# Antibody side chains against a winged helix-turn-helix domain

This site poses a mixed chemical problem: aromatic and aliphatic side chains lie near acidic and basic ones, so a binder must cover greasy surface while giving polar groups suitable partners. The target is a winged helix-turn-helix domain-containing protein from Sunxiuqinia dokdonensis, and the binder is an antibody Fv.

Target sequence: MIKADIGNTAGRIWQYLDKNGESTLADIKRDLMLRGSAVRMALGWLARENKIFFYGDEDNLSIILLY

Starting design: VH: QVQLVQSGAEVKKPGSSVKVSCKASGGSSSILDISWVRQAPGQGLEWMGRIIIEILHTNYAQKFQGRVTITADKSTSTAYMELSSLRSEDTAVYYCARVNGYYISGGVYFSMDVWGQGTAVTVSS VL: DIQMTQSPSSLSASVGDRVTITCRASQSIRSRLSWYQQKPGKAPKLLIYAADRLDSGVPSRFSGSGSGTDFTLTITSLQPEDFATYYCQQGKKVPYTFGQGTKVEIK

Backbone model:
């Protein structure tokens, strides 16, 4: 249930990044209408799968896809 | 200020391989991304591939997939590009470039802000 | 892959002219576009990043504009040292493709 929700959110974020290119956490949160915690958990999922890379620091985080 | 110094010119026979080095010096040791770009005589710039140094992640242009290998050695601040099964049409100048990130309005934009001097590779029988 | 198409392929102009070079992406790249200058026998040099931001030390006669698919590099008063080939490059996703180049010749 929670794990499946994280996986679904990760898929939505992946598609968002593929369409829009490099994006910030704030962009993803705003455009997908997700809570920050949901975005962060899904980003953790994608990071563990080696599908994304982070630029910047905790307050100015930018995300790109690792194709 | 960061500088990229490449290995010297090479003359190669068809079917052989070439490995070009790209050493970073003169700046912060934190080089995040290196891209490789080639330019055949009288032709435009052609992106070959990149490596994200921190995680050693590579991407290659489809044209070079299977023939190009990009690697890096963090201890020497050096990236390498190896192109195998050389043909005469691989005659070109090969450049490495640092990819820099620019922060604008909370996002980052990437551009190749420092270039090596280029390495001429001639493939002839 | 995202194709980048520059126009024109070459042009001739006089010192003092306003020169405009265009670059079109095959899909939206938002503002993830860079412009480079290359003089014969030299490595390319970054001019503009993020579509419209001048790199440090680039003369103010250079400017960039555009977003989405259509981009423009403008030189408002061409100088003799601006004889070069200009390339655009998309930075949205790999492969980070270049345009075919625009050669600017000074009469």
């Amino acid at each position: 249930m929670i794990k499946a929700d994280i996986g679904n959110t990760a898929g939505r974020i992946w598609q968002y990044l593929d369409k829009n290119g490099e994006s910030t956490l704030a962009d993803i949160k705003r455009d997908l209408m997700l809570r920050g915690s949901a975005v962060r958990m899904a980003l953790g999922w994608l990071a563990r799968e080696n599908k994304i890379f982070f630029y910047g620091d905790e307050d100015n985080l930018s995300i790109i896809l690792l194709y | 200020q960061v500088q990229l110094v490449q290995s010297g010119a090479e003359v190669k026979k068809p079917g052989s391989s070439v490995k070009v080095s790209c050493k970073a010096s003169g700046g912060s040791s934190s080089i995040l991304d290196i891209s490789w770009v080639r330019q055949a005589p009288g032709q435009g710039l052609e992106w070959m591939g990149r490596i994200i140094i921190e995680i050693l992640h590579t991407n290659y242009a489809q044209k070079f997939q299977g023939r190009v290998t990009i690697t890096a050695d963090k201890s020497t601040s050096t990236a390498y590009m190896e192109l195998s099964s050389l043909r005469s049409e691989d005659t070109a100048v090969y450049y490495c470039a640092r990819v820099n990130g620019y922060y604008i309005s909370g996002g980052v934009y990437f551009s190749m802000d420092v270039w090596g001097q280029g390495t001429a590779v001639t493939v002839s029988s | 892959d995202i194709q980048m198409t520059q126009s024109p392929s070459s042009l001739s102009a006089s010192v003092g002219d306003r020169v405009t070079i265009t670059c079109r992406a095959s899909q939206s790249i938002r503002s993830r576009l860079s412009w480079y200058q290359q003089k014969p026998g030299k490595a390319p040099k970054l001019l503009i990043y993020a579509a419209d931001r001048l790199d440090s030390g680039v003369p103010s006669r250079f400017s960039g504009s555009g977003s989405g698919t259509d981009f423009t590099l403008t030189i408002t008063s061409l100088q003799p040292e601006d004889f070069a080939t200009y390339y655009c490059q998309q930075g949205k996703k790999v492969p980070y493709t270049f345009g075919q180049g625009t050669k600017v010749e000074i009469k």

All structures and binding effects here are computed, not measured. H: and L: mark the heavy and light chains, numbered sequentially rather than by an antibody scheme; unprefixed residues belong to the target. Each mutant is compared with the parent sequence, the best design so far, and replaces it only if predicted to bind better.

## 1. H:D33R/H:G101A/H:F110N

After H:D33R/H:G101A/H:F110N, predicted affinity is much higher. In CDR-H1, H:Arg33 keeps the aspartate's hydrogen bond to Tyr55, lies against that ring and adds a salt bridge to Glu22, which L:Arg32 relinquishes. In CDR-H3, H:Ala101 reaches Tyr55 where glycine had no steady contact, and H:Asn110 trades phenylalanine's Tyr55 packing for a hydrogen bond to Glu22. Better pairing of that carboxylate plausibly helps, though no swap is isolated. All three carry forward.

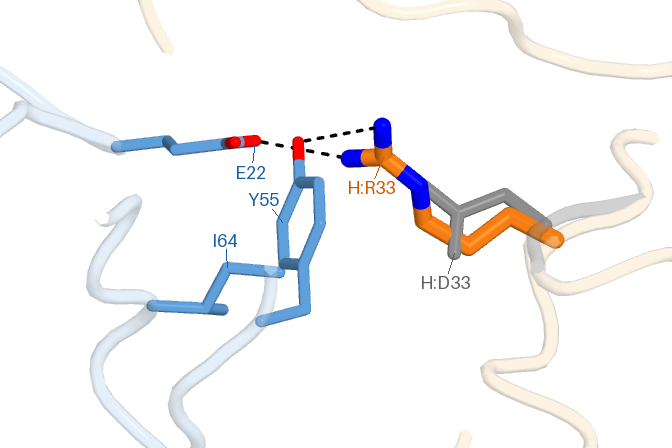
H:D33R near Glu22, Tyr55 and Ile64, with the old binder laid onto the new pose (old side chain gray, new orange, target residues blue). These views use one predicted model apiece and draw its polar contacts as dashes; a bond that most other predictions lack is treated as absent in the text.

## 2. H:L32M/H:G107T

Against the parent sequence, H:L32M/H:G107T produces tighter predicted binding. Flexible H:Met32 settles against Phe53 and Tyr55, where leucine had no steady contact. H:Thr107 hydrogen-bonds to Asp27, which glycine only grazed. Either addition could explain the gain, and both are kept.

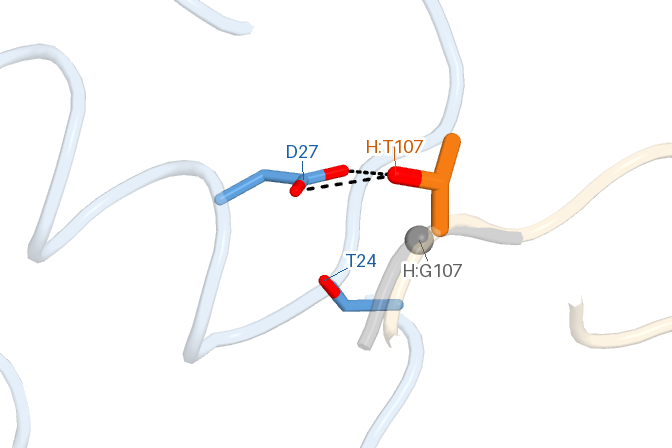
H:G107T with Thr24 and Asp27.

## 3. H:R33Q/H:A101L

H:R33Q/H:A101L is predicted to render the binder much less potent at binding. Neutral H:Gln33 loses the Glu22 salt bridge and Tyr55 hydrogen bond. H:Leu101 still meets Tyr55, but its bulk may fit poorly. The two effects cannot be separated.

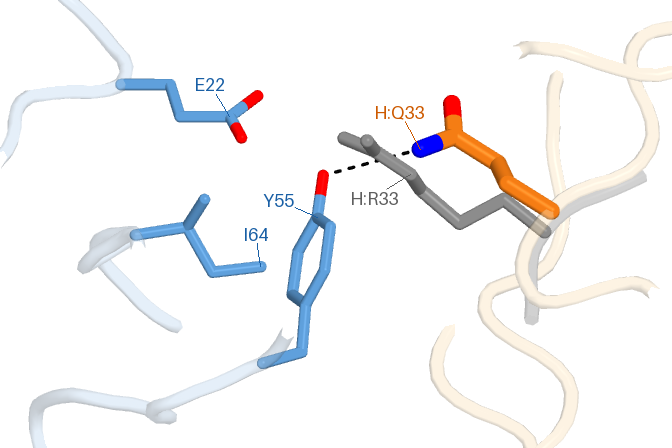
H:R33Q with Glu22, Tyr55 and Ile64.

## 4. L:R32I/L:K93Q

After L:R32I/L:K93Q, modelled affinity is far lower. In the parent sequence, L:Arg32 in CDR-L1 hydrogen-bonds to the Glu22 backbone, and L:Lys93 in CDR-L3 engages both the backbone and charge of Asp18. Isoleucine lacks a side-chain donor and glutamine lacks the charge, but with no reliable pose this explanation is tentative.

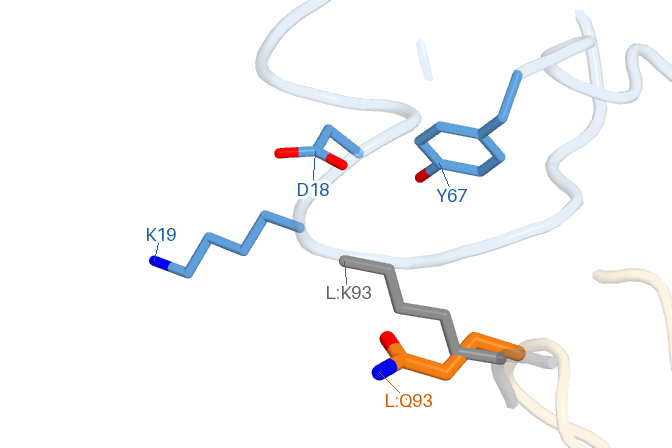
L:K93Q laid onto the parent's pose, with Asp18, Lys19 and Tyr67.

## 5. H:I52T/H:G106S

H:I52T/H:G106S produces looser computed binding than the parent sequence. In CDR-H2, H:Ile52 rests against Phe53 and Ile64, whereas the smaller, polar threonine only brushes Phe53. H:Ser106 preserves glycine's backbone hydrogen bond to Thr24, so lost hydrophobic packing seems the likelier cause.

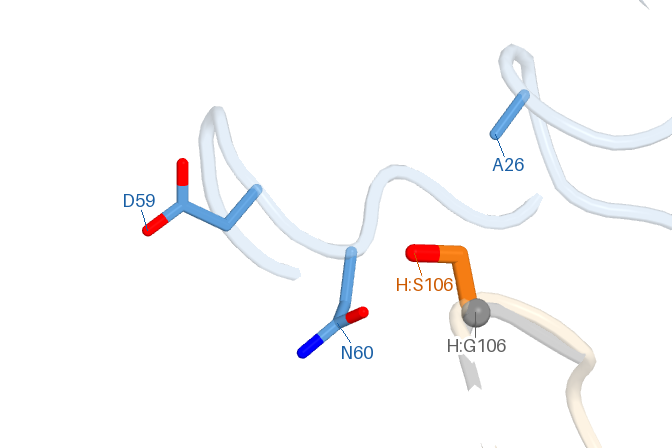
H:G106S with Ala26, Asp59 and Asn60.

## 6. H:H57R/H:V108G

H:H57R/H:V108G renders the binder far less potent in the prediction. H:His57 normally leans on Leu66, and H:Val108 covers Glu22, Ser23 and Thr24. Replacing a ring with a flexible cation and removing valine's side chain could weaken both patches, although the mutant's placement is too uncertain to tell.

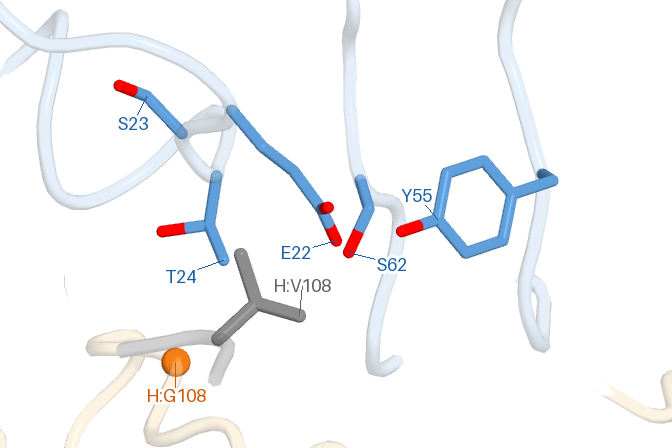
H:V108G with Glu22, Ser23, Thr24, Tyr55 and Ser62.

## 7. H:R33N/H:A101F/H:V108S

After H:R33N/H:A101F/H:V108S, expected affinity drops sharply. H:Asn33 holds neither of arginine's partners, and H:Ser108 only skims the surface valine covered. H:Phe101 touches Glu22 as well as Tyr55, yet this extra contact does not rescue the combination.

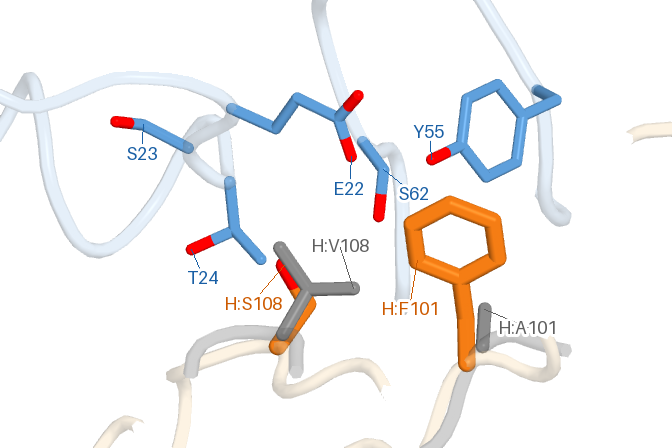
H:V108S and H:A101F with Glu22, Ser23, Thr24, Tyr55 and Ser62.

## 8. H:A101I/H:N110Y

Relative to the parent sequence, H:A101I/H:N110Y produces much looser predicted binding. H:Ile101 retains Tyr55, and H:Tyr110 keeps the Glu22 hydrogen bond while adding packing. Elsewhere, however, H:Val108 leaves Ser23 and Thr24, and H:Ile52 leaves Phe53. The larger side chains may be pushing their neighbours off the target.

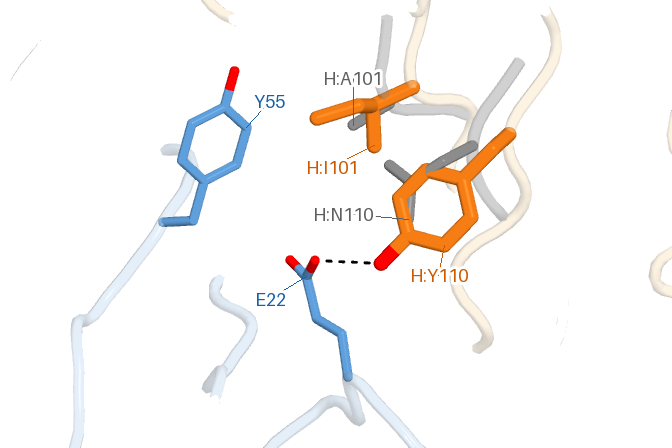
H:N110Y and H:A101I with Glu22 and Tyr55.

## 9. H:G106N/H:V108H/L:K92E

H:G106N/H:V108H/L:K92E is computed to leave the binder much less potent. The first two swaps add bulk where CDR-H3 meets Thr24. The third reverses the charge of L:Lys92, which hydrogen-bonds to the Lys19 backbone and rests on Asn20. Crowding or a lost donor could contribute, but no dependable pose emerges.

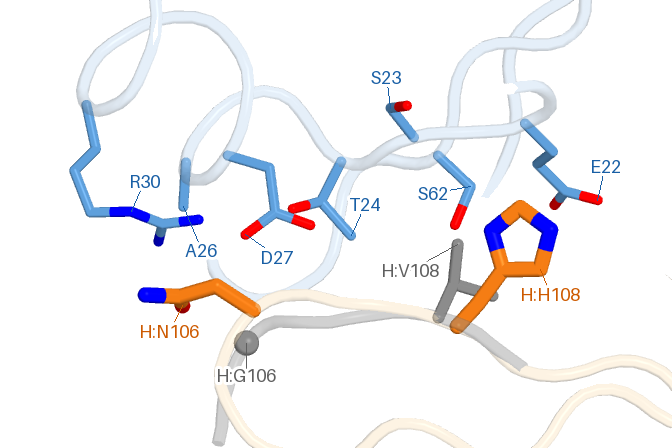
H:V108H and H:G106N laid onto the parent's pose, with Glu22, Ser23, Thr24, Ala26, Asp27, Arg30 and Ser62.

## 10. H:V108F/H:N110Y/L:K92Q

After H:V108F/H:N110Y/L:K92Q, predicted affinity is far lower. Two rings replace compact residues that contact Glu22, and the lysine beside Lys19 and Asn20 becomes neutral. Limited room around Glu22 is one reading, though the model cannot place this mutant with confidence.

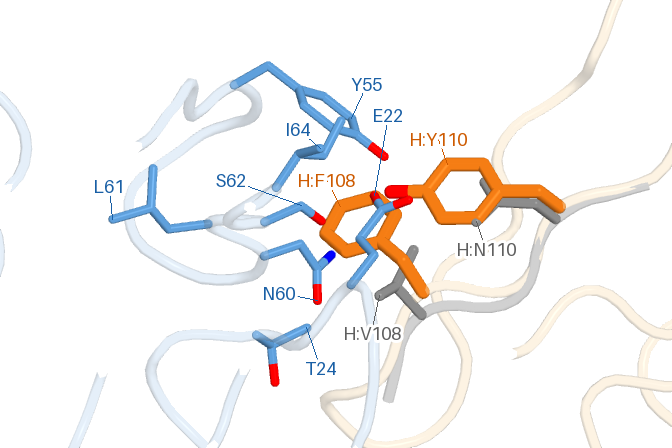
H:V108F and H:N110Y laid onto the parent's pose, with Glu22, Thr24, Tyr55, Asn60, Leu61, Ser62 and Ile64.

## 11. H:V108I/L:R30L

H:V108I/L:R30L produces much looser modelled binding than the parent sequence. H:Ile108 keeps valine's three partners, although H:Met32 and H:Ala101 slip off Tyr55. L:Leu30 gives up arginine's salt bridge to Asp31 and hydrogen bond to Asn20. The lost charge pair is a plausible cause, but the added methyl group may matter too.

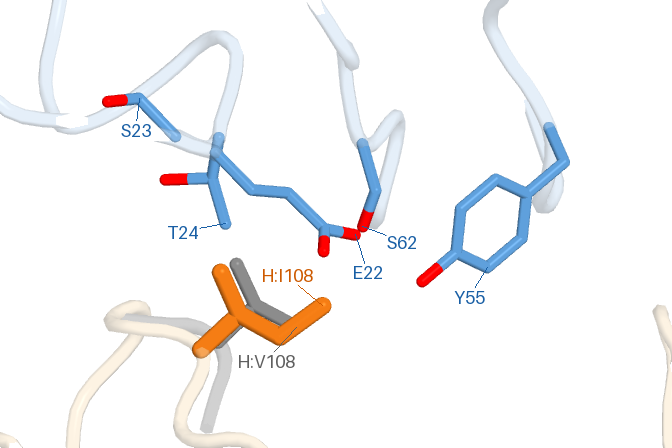
H:V108I with Glu22, Ser23, Thr24, Tyr55 and Ser62.

## 12. H:N59L/H:Y103L/H:T107D

H:N59L/H:Y103L/H:T107D is expected to render the binder far less potent. H:Asn59 only grazes Tyr67, but H:Tyr103 lies against Thr24 and Asn60 and hydrogen-bonds to Ser62 and the Asn60 backbone. Leucine has no hydroxyl for such bonds, and H:Asp107 would face a like charge in Asp27. These remain inferences, since the pose is unresolved.

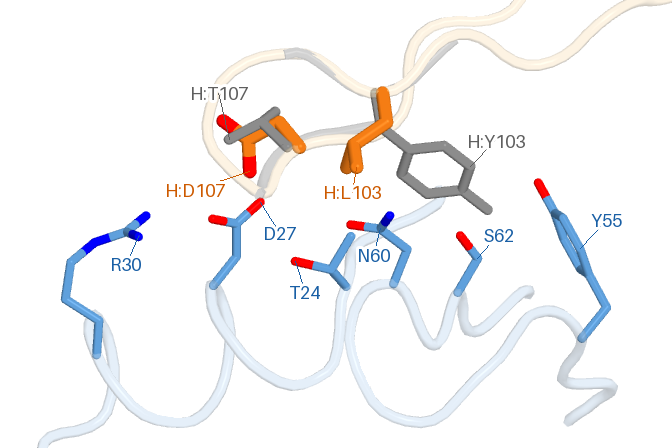
H:Y103L and H:T107D laid onto the parent's pose, with Thr24, Asp27, Arg30, Tyr55, Asn60 and Ser62.

## 13. H:Y103T/L:R30L

After H:Y103T/L:R30L, computed affinity falls steeply. H:Thr103 has a hydroxyl but apparently lacks tyrosine's reach, losing Asn60 and Ser62 and scarcely meeting Thr24. L:Leu30 packs against Asn20 but again forfeits the Asp31 salt bridge, so either swap may be responsible.

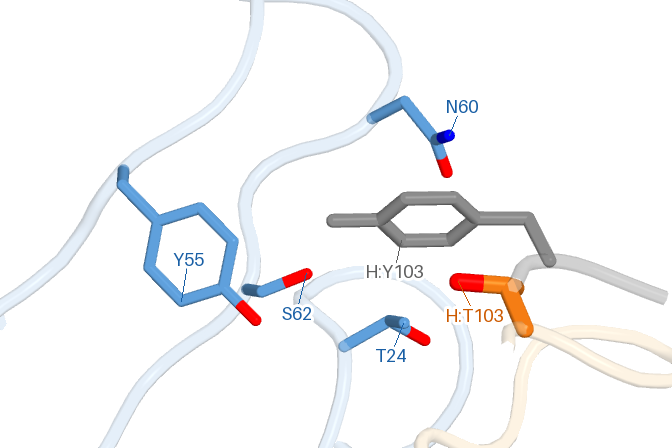
H:Y103T with Thr24, Tyr55, Asn60 and Ser62.

## 14. H:G106F/H:N110R/L:R32E

Compared with the parent sequence, H:G106F/H:N110R/L:R32E produces far looser predicted binding. The binder adopts a different pose. H:Phe106 leaves Thr24 for Ala4, Gly7, Asn8 and Trp45. H:Arg110 leaves Glu22 for Leu66 and Tyr67, near the like-charged Lys51, with which L:Glu32 pairs. The new contacts apparently do not make up for those abandoned.

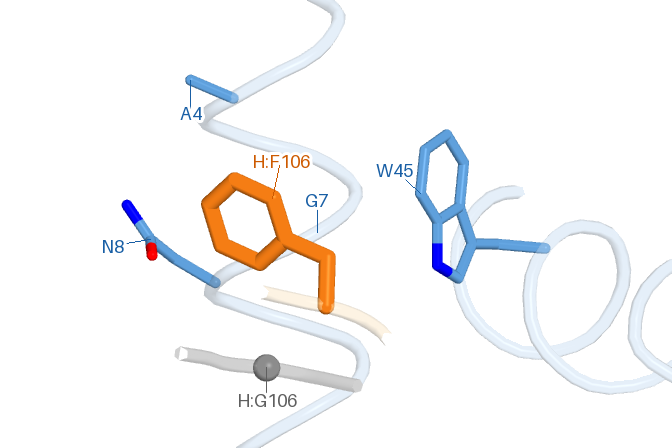
H:G106F with Ala4, Gly7, Asn8 and Trp45, the old binder laid onto the new pose.

## 15. H:Y103S/H:N110R

H:Y103S/H:N110R renders the binder much less potent in the model. Serine is probably too short to span Thr24, Asn60 and Ser62. Arginine could in principle pair with Glu22 but may not fit asparagine's space. No trustworthy pose is available to test either idea.

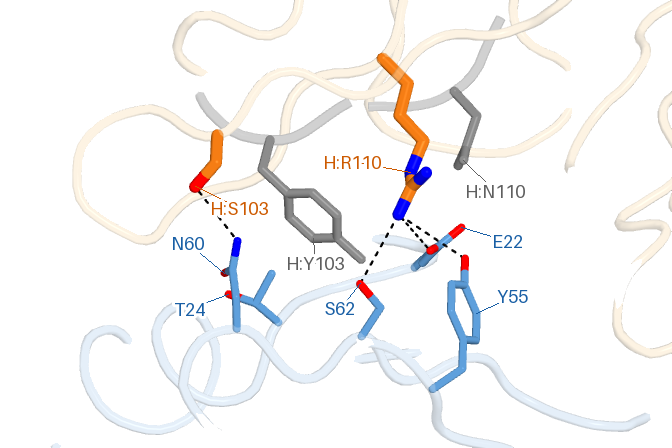
H:Y103S and H:N110R with Glu22, Thr24, Tyr55, Asn60 and Ser62.

## 16. H:H57Y/H:T107S

After H:H57Y/H:T107S, predicted affinity is higher. H:Tyr57 keeps histidine's contact with Leu66 and adds a hydrogen bond to the Tyr67 backbone, a plausible source of the gain. H:Ser107 holds Asp27 without threonine's methyl group. Meanwhile, L:Arg30 loses its bond to Asn20, whose backbone L:Arg32 now engages. Both swaps join the parent sequence.

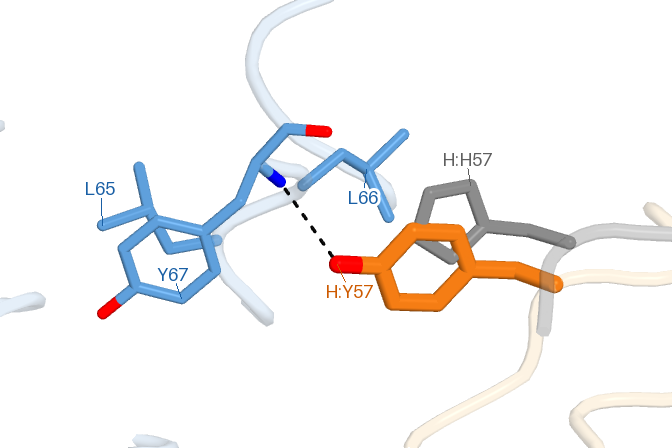
H:H57Y with Leu65, Leu66 and Tyr67.

## 17. H:R33I/H:A101S/L:R32K

H:R33I/H:A101S/L:R32K produces predicted binding roughly equivalent to that of the parent sequence. H:Ile33 loses the Glu22 and Tyr55 bonds and only brushes Ile64. However, H:Ser101 now hydrogen-bonds to Tyr55, and L:Lys32 bonds to the Glu22 backbone instead of Asn20's, perhaps compensating. H:Arg33 is thus dispensable in this combination, suggesting that bulk at H:101 contributed to the losses in mutants 3 and 7. The parent sequence stays.

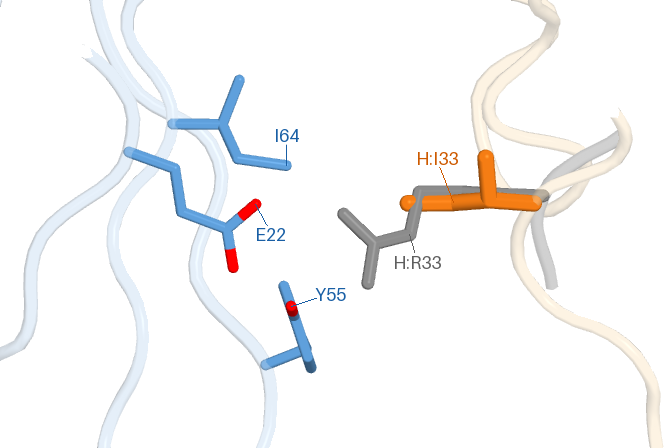
H:R33I with Glu22, Tyr55 and Ile64.

## The resulting design

Mutant 16 is the best overall, with a confidently modelled interface and much tighter predicted binding than the start. It carries H:L32M/H:D33R/H:H57Y/H:G101A/H:G107S/H:F110N.

Final sequence: VH: QVQLVQSGAEVKKPGSSVKVSCKASGGSSSIMRISWVRQAPGQGLEWMGRIIIEILYTNYAQKFQGRVTITADKSTSTAYMELSSLRSEDTAVYYCARVNAYYISGSVYNSMDVWGQGTAVTVSS VL: DIQMTQSPSSLSASVGDRVTITCRASQSIRSRLSWYQQKPGKAPKLLIYAADRLDSGVPSRFSGSGSGTDFTLTITSLQPEDFATYYCQQGKKVPYTFGQGTKVEIK

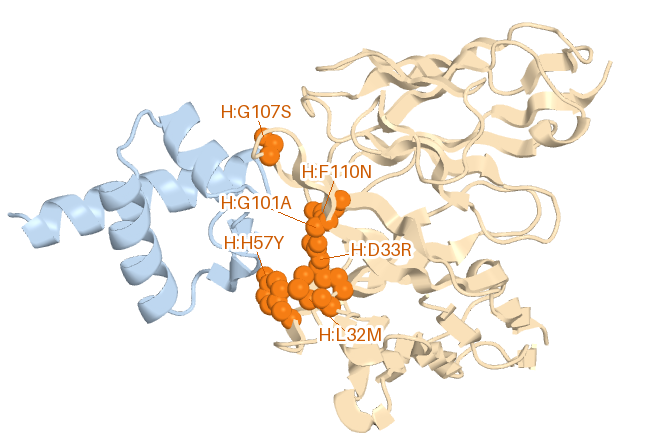
The whole final complex, target pale blue and binder pale orange, with side chains that differ from the start as orange spheres.

## What this target asks of a binder

The predictions favor nonpolar cover over Phe53, Tyr55, Ile64 and Leu66, supplied by H:Met32, H:Ile52, H:Ile55 and H:Tyr57, the last also bonding to the Tyr67 backbone. Beside Tyr55, H:101 is best kept small, as alanine or serine. CDR-H3 suits a long, hydroxyl-tipped ring at H:103, glycine at H:106 and valine at H:108, together surrounding Thr24.

The acidic residues favor donors and cations: H:Asn110 and H:Arg33 for Glu22, serine or threonine at H:107 for Asp27, and L:Arg30 for Asp31. The arginine at H:33 may be replaceable when other contacts compensate. Basic side chains at L:32, L:92 and L:93 are worth retaining along the stretch from Asp18 to Glu22.

The predictions argue against bulk at H:101, H:108 or H:110, shortening H:Tyr103 or H:Ile52, and removing the light chain's positive charges. Because every mutant combines swaps, these preferences remain inferences about individual positions.